# Tuning a nanobody against a transcription-repair coupling factor

The target is the transcription-repair coupling factor from Spirosoma, possibly a single domain of it: MFVHTVFFWLRHPESQDDHQALRAGLEGLKSITDITTAYVGTPAETRRPVIDHSYDFALTLVFADKAAHDAYQVHPGHLAFVDKCSHLWERVQIYDAVS

The starting nanobody, numbered sequentially along its chain, is: QVQLVESGGGLVQAGGSLKVSCAASGRSISEYSMAWFRQAPGKEREFVSGIYRLGMTLYADSVKGRFTISRDNTKNTVSLQMDSLKPEDTAVYYCAAIEPYELNIDEPEDYDYWGQGTQVTVSS

Co-folded model of the target and the binder:
């Protein structure tokens, strides 16, 4: 399995319109057939020193392998998401893991 | 395999305008997100402006409202119109290209293709 986890920090976290636009873009990614499992979330209500809750959205995508991940990267749906939504965030952090 | 060549740099008075251009060859710029970076002496290379594959633009705060990025896929060029120039805009300006799936276009270390740079000097 290849697990692609992405955290997003909005440029304007106070903007309801931007929050809704990024959520819509992230939910749209779920229709890409290369993805085995997808979750879109926001910070949970947990507050321990080791928990980073400073992000606005989390995207978790599970792929069968790296090839499926690489196909997703160039998929027209993903490229359109990048174009449509990239102005919404000021920071992104990615963690890729294999099992 | 895209080759990038900047032009249009020069000396200009503060408050003036200048347009720098980036000609691409080998590949179409329509396959990339494109950006301008700049580097002043003794400083790190910094993001100036970017344009995503489908036309969305991004600007550094220091240049918003003064600079305009554009692309012409027919001429295979990217341009930066620089208005209301200030002495602190003095730098070598670099054109760069990145794969369109990259989520951040403002990180210079993520870019695969660079031009040689064009000098812009703004005198007071």

Every structure and every effect on binding here is computed rather than measured.

## CDR3 and the target's strands

Problem: If we make L58V, P100D and L103I together, do we lose affinity?

Solution: Yes, predicted affinity falls. In the starting design, Pro100 rests on the target's Leu79, Leu103 packs against its Trp89 and Val92 and makes a backbone hydrogen bond to Trp89, and Leu58 grazes its Arg11. The variant has no reliable docked position. A charge beside Leu79 or a differently branched side chain at 103 could be responsible, but the mutations cannot be separated.

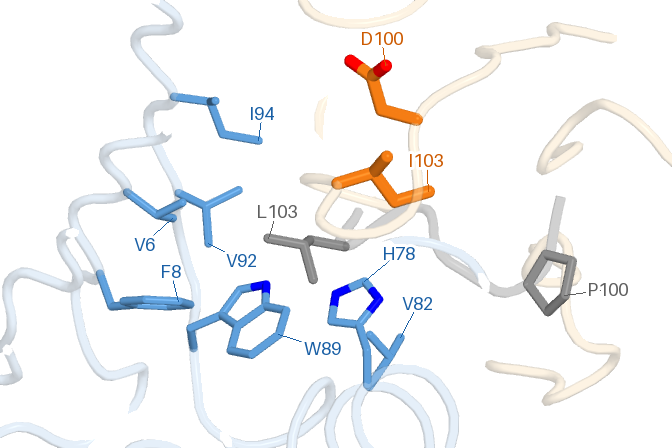
L103I and P100D near the target's Phe8, Val82, Trp89 and Val92, with old side chains gray, new ones orange and target residues blue. Throughout, dashed lines are the polar contacts of just the one model drawn; only those that persist from model to model count as bonds in the text.

Problem: Does the N104E variant still hold onto the target as well as before?

Solution: No, it is predicted to hold on less well. Asn104 in CDR3 hydrogen-bonds to the target's Trp89, whereas the glutamate variant cannot be placed with confidence. A longer, negative side chain may be unwelcome so near the target's Glu90.

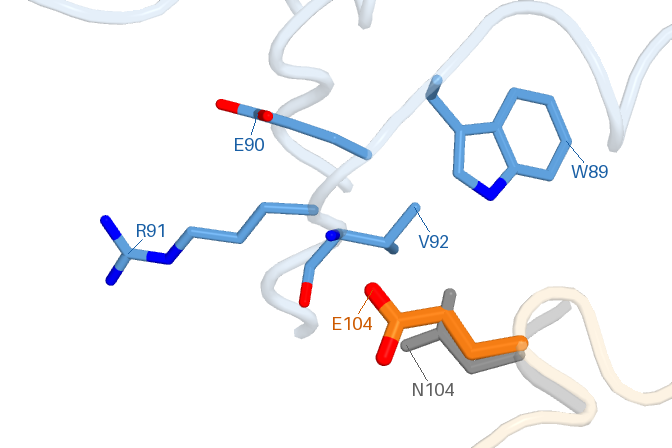
N104E laid onto the earlier design's pose, beside the target's Trp89, Glu90, Arg91 and Val92.

Problem: Categorise L54R with L103I and N104D: affinity-enhancing, affinity-reducing, or affinity-neutral?

Solution: Affinity-reducing, by prediction. Leu54 in CDR2 ordinarily packs on the target's Asp83 and bonds to it through the backbone, while Leu103 and Asn104 hold the target's Trp89. With all three replaced, no convincing complex forms. Both acids tried at 104 accompany a loss, though aspartate shares the blame with two other mutations. The starting design remains the running best.

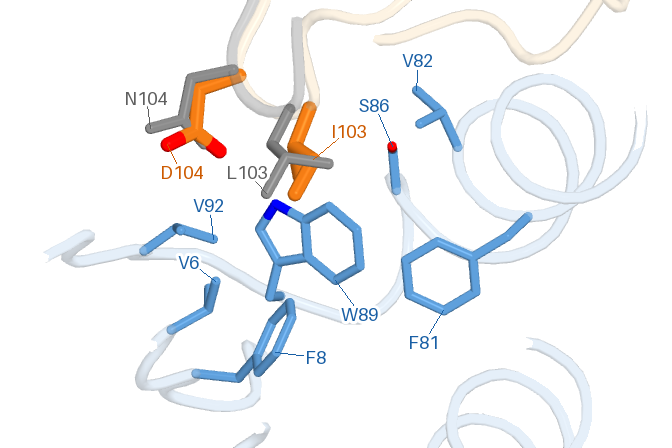
L103I and N104D laid onto the earlier design's pose, near the target's Phe8, Trp89 and Val92.

## The helix around Leu79 and Asp83

Problem: Does the variant with Y52F and M56S hold on to the target more tightly?

Solution: Seemingly yes, with a large predicted gain. Phe52 covers the same target residues as Tyr52 did: Val82, Asp83 and Ser86. Position 56 changes partners. Methionine lay against the target's His87, but serine nestles against Asp83, hydrogen-bonding to both its side chain and its backbone. The binder's Gly55 adds a backbone bond to Asp83, while Arg53 loses its own and Asn104 lets go of the target's Trp89.

A small hydroxyl side chain plausibly lets CDR2 close around the aspartate, although this variant cannot divide the credit. Both mutations enter the running best.

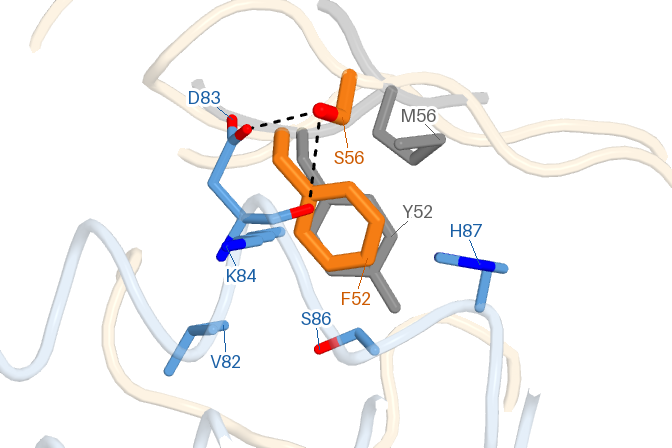
Y52F and M56S beside the target's Val82, Asp83, Ser86 and His87.

Problem: Does P100N reduce the binder's affinity for the target?

Solution: Yes, predicted affinity drops sharply. Asn100 packs on the target's Leu79 just as proline did, but the rest of CDR3 shifts. Tyr101 leaves the target's Val74, and Leu103 stops packing on its Trp89 and Val92. New contacts, from the binder's Glu102 to the target's Phe8 and His78 and from Leu54 to Leu79, do not compensate. Proline's rigid ring probably holds the loop in shape.

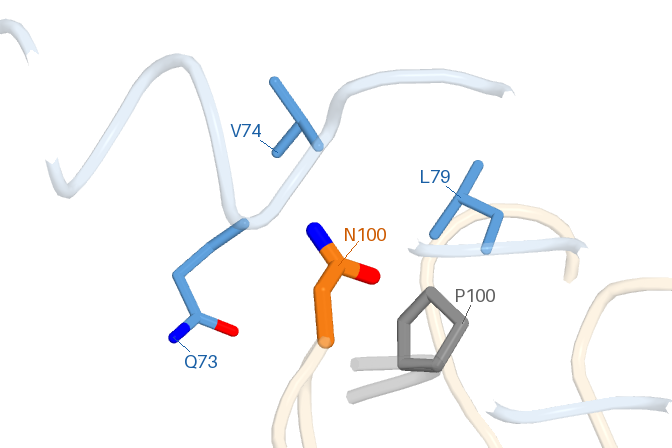
P100N with the target's Gln73, Val74 and Leu79.

## The edge by Arg11 and His87

Problem: What is the verdict on D106Y: tighter, looser, or the same binding?

Solution: Tighter, in the prediction. Asp106 in CDR3 only brushes the target's Arg11 and Glu90. Tyrosine packs on both and hydrogen-bonds to Arg11. The binder's Asp61 also gains a salt bridge to Arg11, and Leu103 reaches the target's Phe8. The likely benefit is a broad ring in place of a short acid next to a glutamate. D106Y joins the running best.

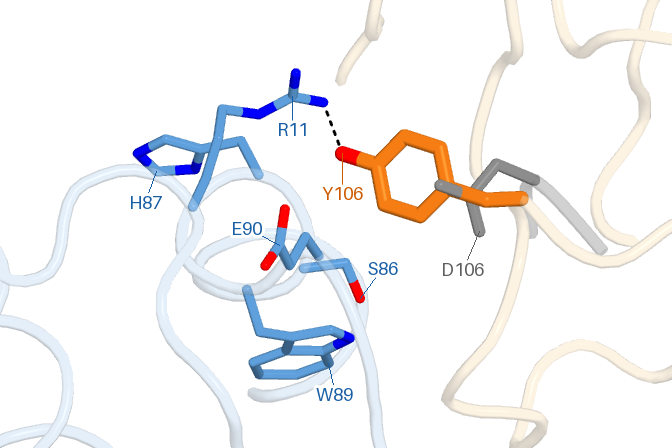
D106Y among the target's Arg11, Trp89 and Glu90.

Problem: If we make L58H and N104T, do we lose affinity?

Solution: Yes, modelled affinity falls. In the running best, Leu58 of CDR2 packs on the target's His87, and Asn104 packs on its Val92 and bonds to that residue's backbone. His58 keeps the packing and adds a hydrogen bond to the target's Ser86, but Thr104 makes only glancing contact. The binder also loses Ser56's side-chain bond to Asp83 and the links from Asp61 and Tyr106 to Arg11. Either mutation could be the cause.

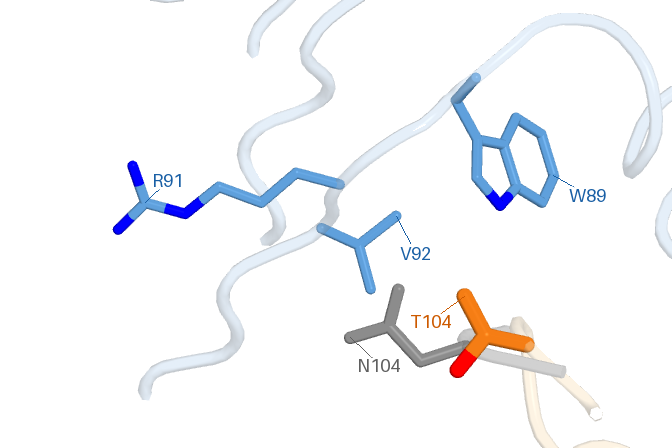
N104T beside the target's Trp89, Arg91 and Val92.

Problem: With L58H alone, does the variant still hold onto the target as well as before?

Solution: No, its predicted hold is weaker. Where leucine packed on the target's His87, histidine merely skims His87 and Arg11, and the binder's Asp61 loses its salt bridge. A flat, polar ring may suit this spot less than an aliphatic side chain.

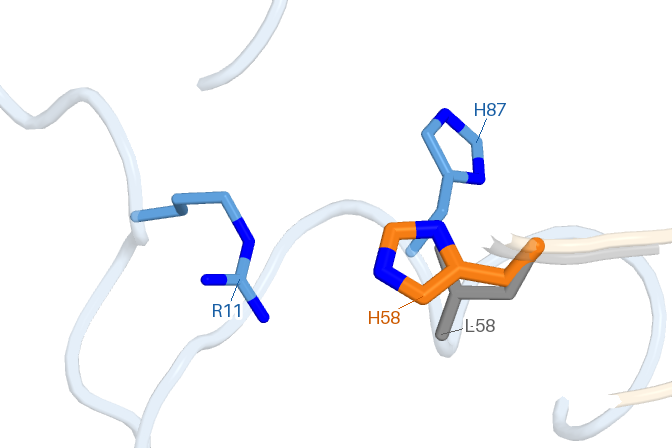
L58H with the target's Arg11 and His87.

Problem: Is L58H with E102A affinity-enhancing, affinity-reducing, or affinity-neutral?

Solution: Strongly affinity-reducing, as computed. His58 packs on the target's His87 as leucine did, and position 102 in CDR3 only grazes the target's Val82, whether glutamate or alanine. Further away, Asp61 loses the target's Arg11, and Asn104 loses its bond to the Val92 backbone. The drop exceeds that of L58H alone, which suggests Glu102 matters in a way its own contacts do not reveal.

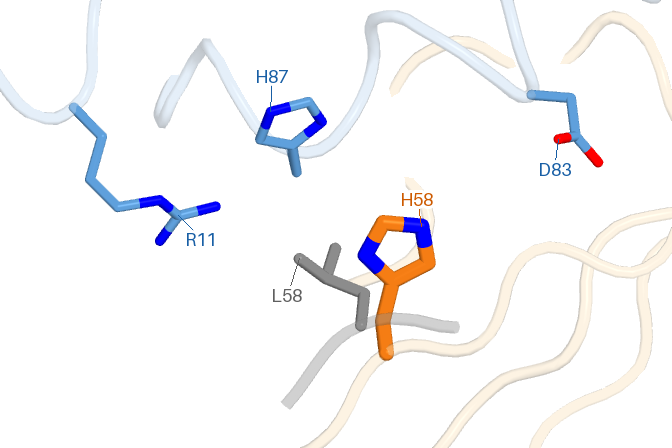
L58H near the target's Arg11, Asp83 and His87.

Problem: Does the variant with L58H and E107I grip the target more tightly?

Solution: Seemingly not; its predicted grip loosens. His58 keeps leucine's contact with the target's His87. Glu107 in CDR3 had no stable partner, and isoleucine only just reaches the target's Arg91. The binder's Leu103 trades Phe8 for Val82, and its Ile105 settles on Ser86. Nothing here suggests that E107I offsets the histidine.

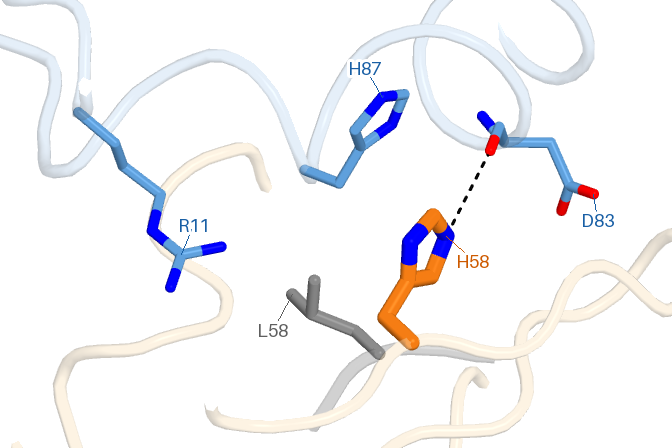
L58H shown with the target's Arg11, Asp83 and His87.

Problem: Do L58H and I105L together reduce the binder's affinity?

Solution: Yes, predicted affinity decreases greatly. Position 58 still lies against the target's His87, and neither isoleucine nor leucine at 105 touches the target consistently. Yet Ser56 loses its side-chain bond to the target's Asp83, and Asp61 its bridge to Arg11. Ile105 may help shape CDR3, but the contacts leave the size of the loss unexplained.

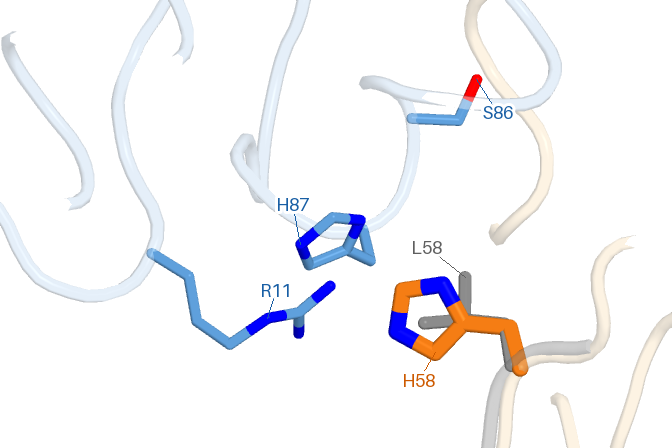
L58H beside the target's Arg11, Ser86 and His87.

## Where CDR2 and CDR3 meet the target

Problem: Give a verdict on F52Y: tighter, looser, or the same binding?

Solution: Looser, by prediction. Both rings pack on the target's Val82, Asp83 and Ser86. With the hydroxyl restored, however, Leu58 leaves the target's His87, Asp61 loses Arg11, and Asn104 switches from the Val92 backbone back to Trp89. This reversal shows that phenylalanine is favored in its own right, perhaps because the hydroxyl nudges both loops out of place.

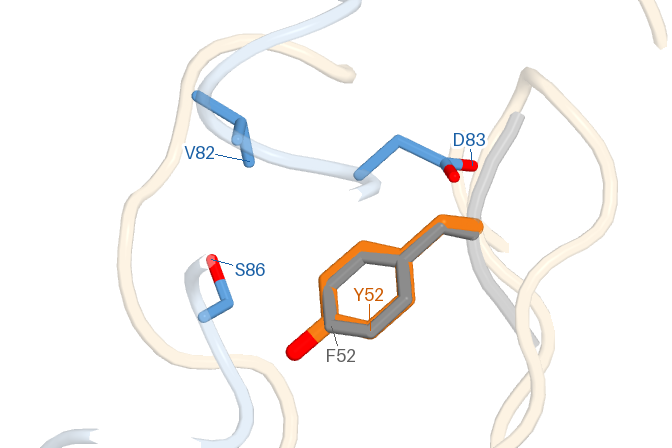
F52Y against the target's Val82, Asp83 and Ser86.

Problem: If we combine L58H, N104T and E107I, do we lose affinity?

Solution: Yes, affinity is expected to fall. His58 adds packing and a hydrogen bond at the target's Ser86 to the existing His87 contact. Thr104 gives up asparagine's hold on the target's Val92, and position 107 has no lasting contact before or after. The binder's Asp61 and Tyr106 both lose their bonds to Arg11, so the new bond at 58 comes with losses elsewhere.

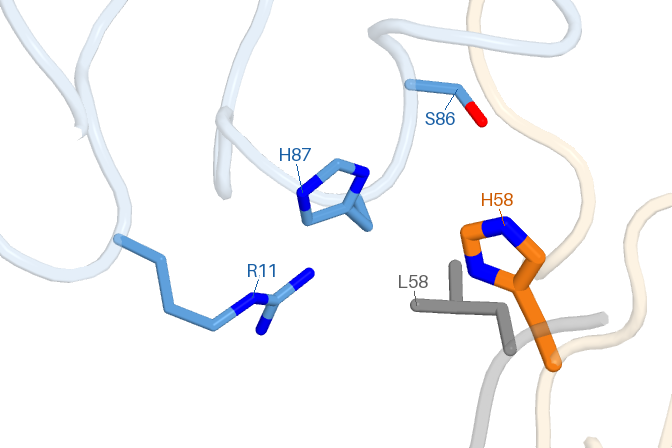
L58H among the target's Arg11, Ser86 and His87.

Problem: Does the variant with F52N and L103W still hold on as well as before?

Solution: No, it is predicted to hold on far less well, and no dependable pose emerges. Phe52 had covered the target's helix at Val82, Asp83 and Ser86, and Leu103 had fitted against its Phe8, Trp89 and Val92. Asparagine removes a hydrophobic ring, while tryptophan may overfill leucine's space. Either could be enough.

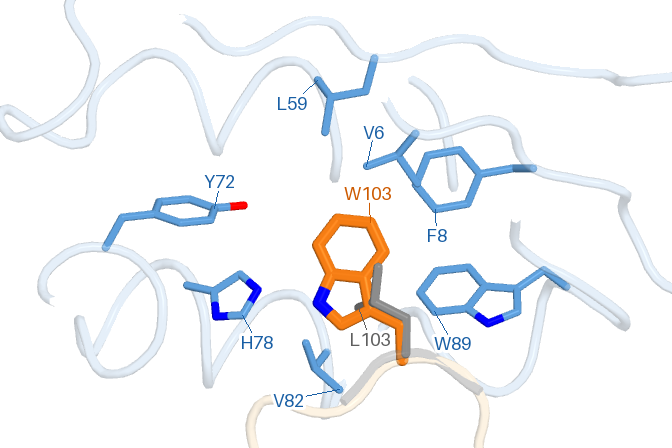
L103W near the target's Val6, Phe8, Val82 and Trp89.

Problem: How would you categorise R53V with N104T and Y106F: affinity-enhancing, affinity-reducing, or affinity-neutral?

Solution: Affinity-enhancing, in the prediction. Arg53 in CDR2 packed on the target's Leu79, whereas valine only brushes its Asp83. Thr104 loses asparagine's bond to the target's Val92 backbone and hardly touches that residue. Phe106 gives up the target's Arg11, keeps Glu90 and now packs on Trp89. The binder's Asp61 salt bridge disappears too.

Ring-to-ring packing at 106 might explain the gain, but no mutation is isolated. Evidently the bonds to Arg11 are dispensable, so their absence may not be what hurt earlier variants. All three mutations pass into the running best.

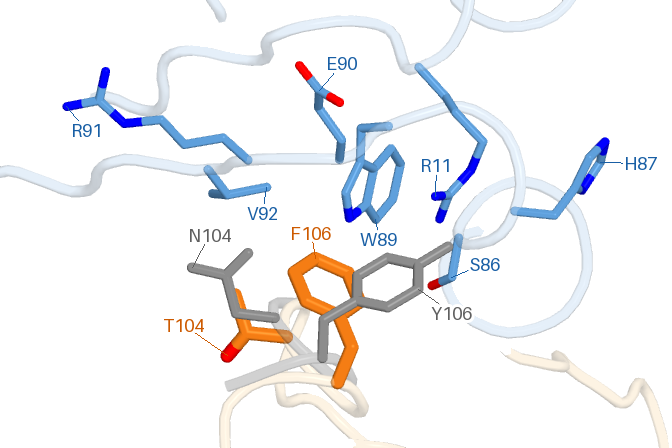
Y106F and N104T beside the target's Arg11, Trp89, Glu90 and Val92.

Problem: In this background, does the L58H variant hold on more tightly?

Solution: Seemingly not; its modelled grip loosens. Histidine retains leucine's packing on the target's His87 and bonds to its Ser86, and the binder's Leu54 picks up Leu79. But the target's Asp83 loses Phe52's packing, Leu54's backbone bond and Ser56's side-chain bond. Here the new contacts appear to come at the expense of a better anchor, and Leu58 stays.

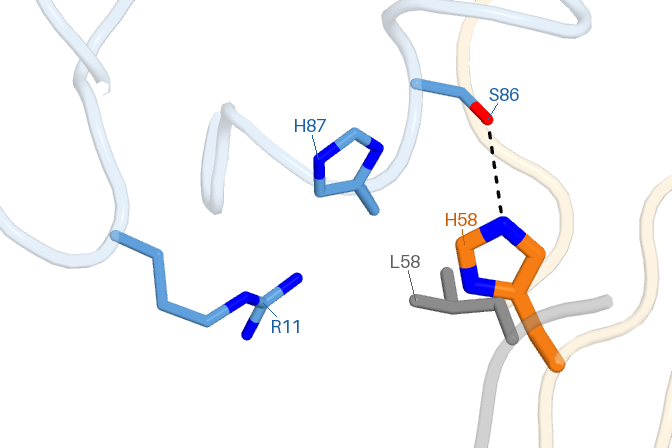
L58H next to the target's Arg11, Ser86 and His87.

## What this target wants

The best design overall carries Y52F, R53V, M56S, N104T and D106F relative to the start. It has a confidently modelled interface and is predicted to bind far better.

Its sequence is: QVQLVESGGGLVQAGGSLKVSCAASGRSISEYSMAWFRQAPGKEREFVSGIFVLGSTLYADSVKGRFTISRDNTKNTVSLQMDSLKPEDTAVYYCAAIEPYELTIFEPEDYDYWGQGTQVTVSS

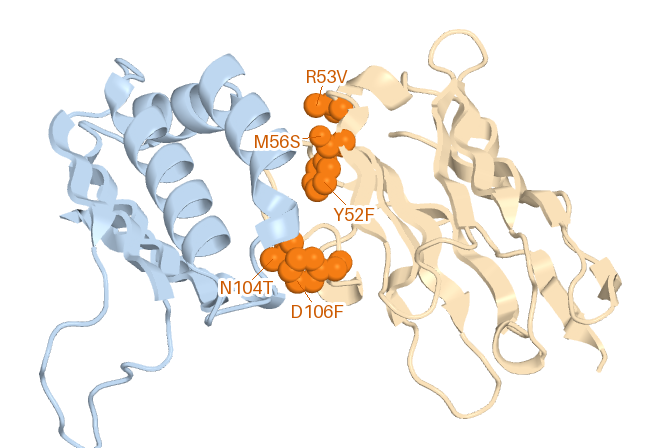
The whole final complex, with the target pale blue, the binder pale orange and side chains that differ from the start as orange spheres.

The predictions favor a CDR2 that wraps the target's Asp83, using the backbones of Leu54 and Gly55 and a small hydroxyl side chain, Ser56. Beside these, Phe52 suits the helix surface better than tyrosine, and Leu58 suits the target's His87 better than histidine.

In CDR3 they favor shape and hydrophobic packing: rigid Pro100 on the target's Leu79, Tyr101 on its Gln73 and Val74, Leu103 against its Phe8, Trp89 and Val92, and an aromatic ring at 106 by its Glu90. Position 104 can be asparagine or, in the final background, threonine, and bonds to the target's Arg11 appear optional.

The clearest mutations to avoid are histidine at 58, tyrosine at 52, asparagine at 100 and glutamate at 104. Replacing Glu102, Leu103 or Ile105 also looks risky, though these were only changed alongside other positions. An added hydrogen bond is not enough to predict a gain, especially when it disturbs the hold on the target's Asp83.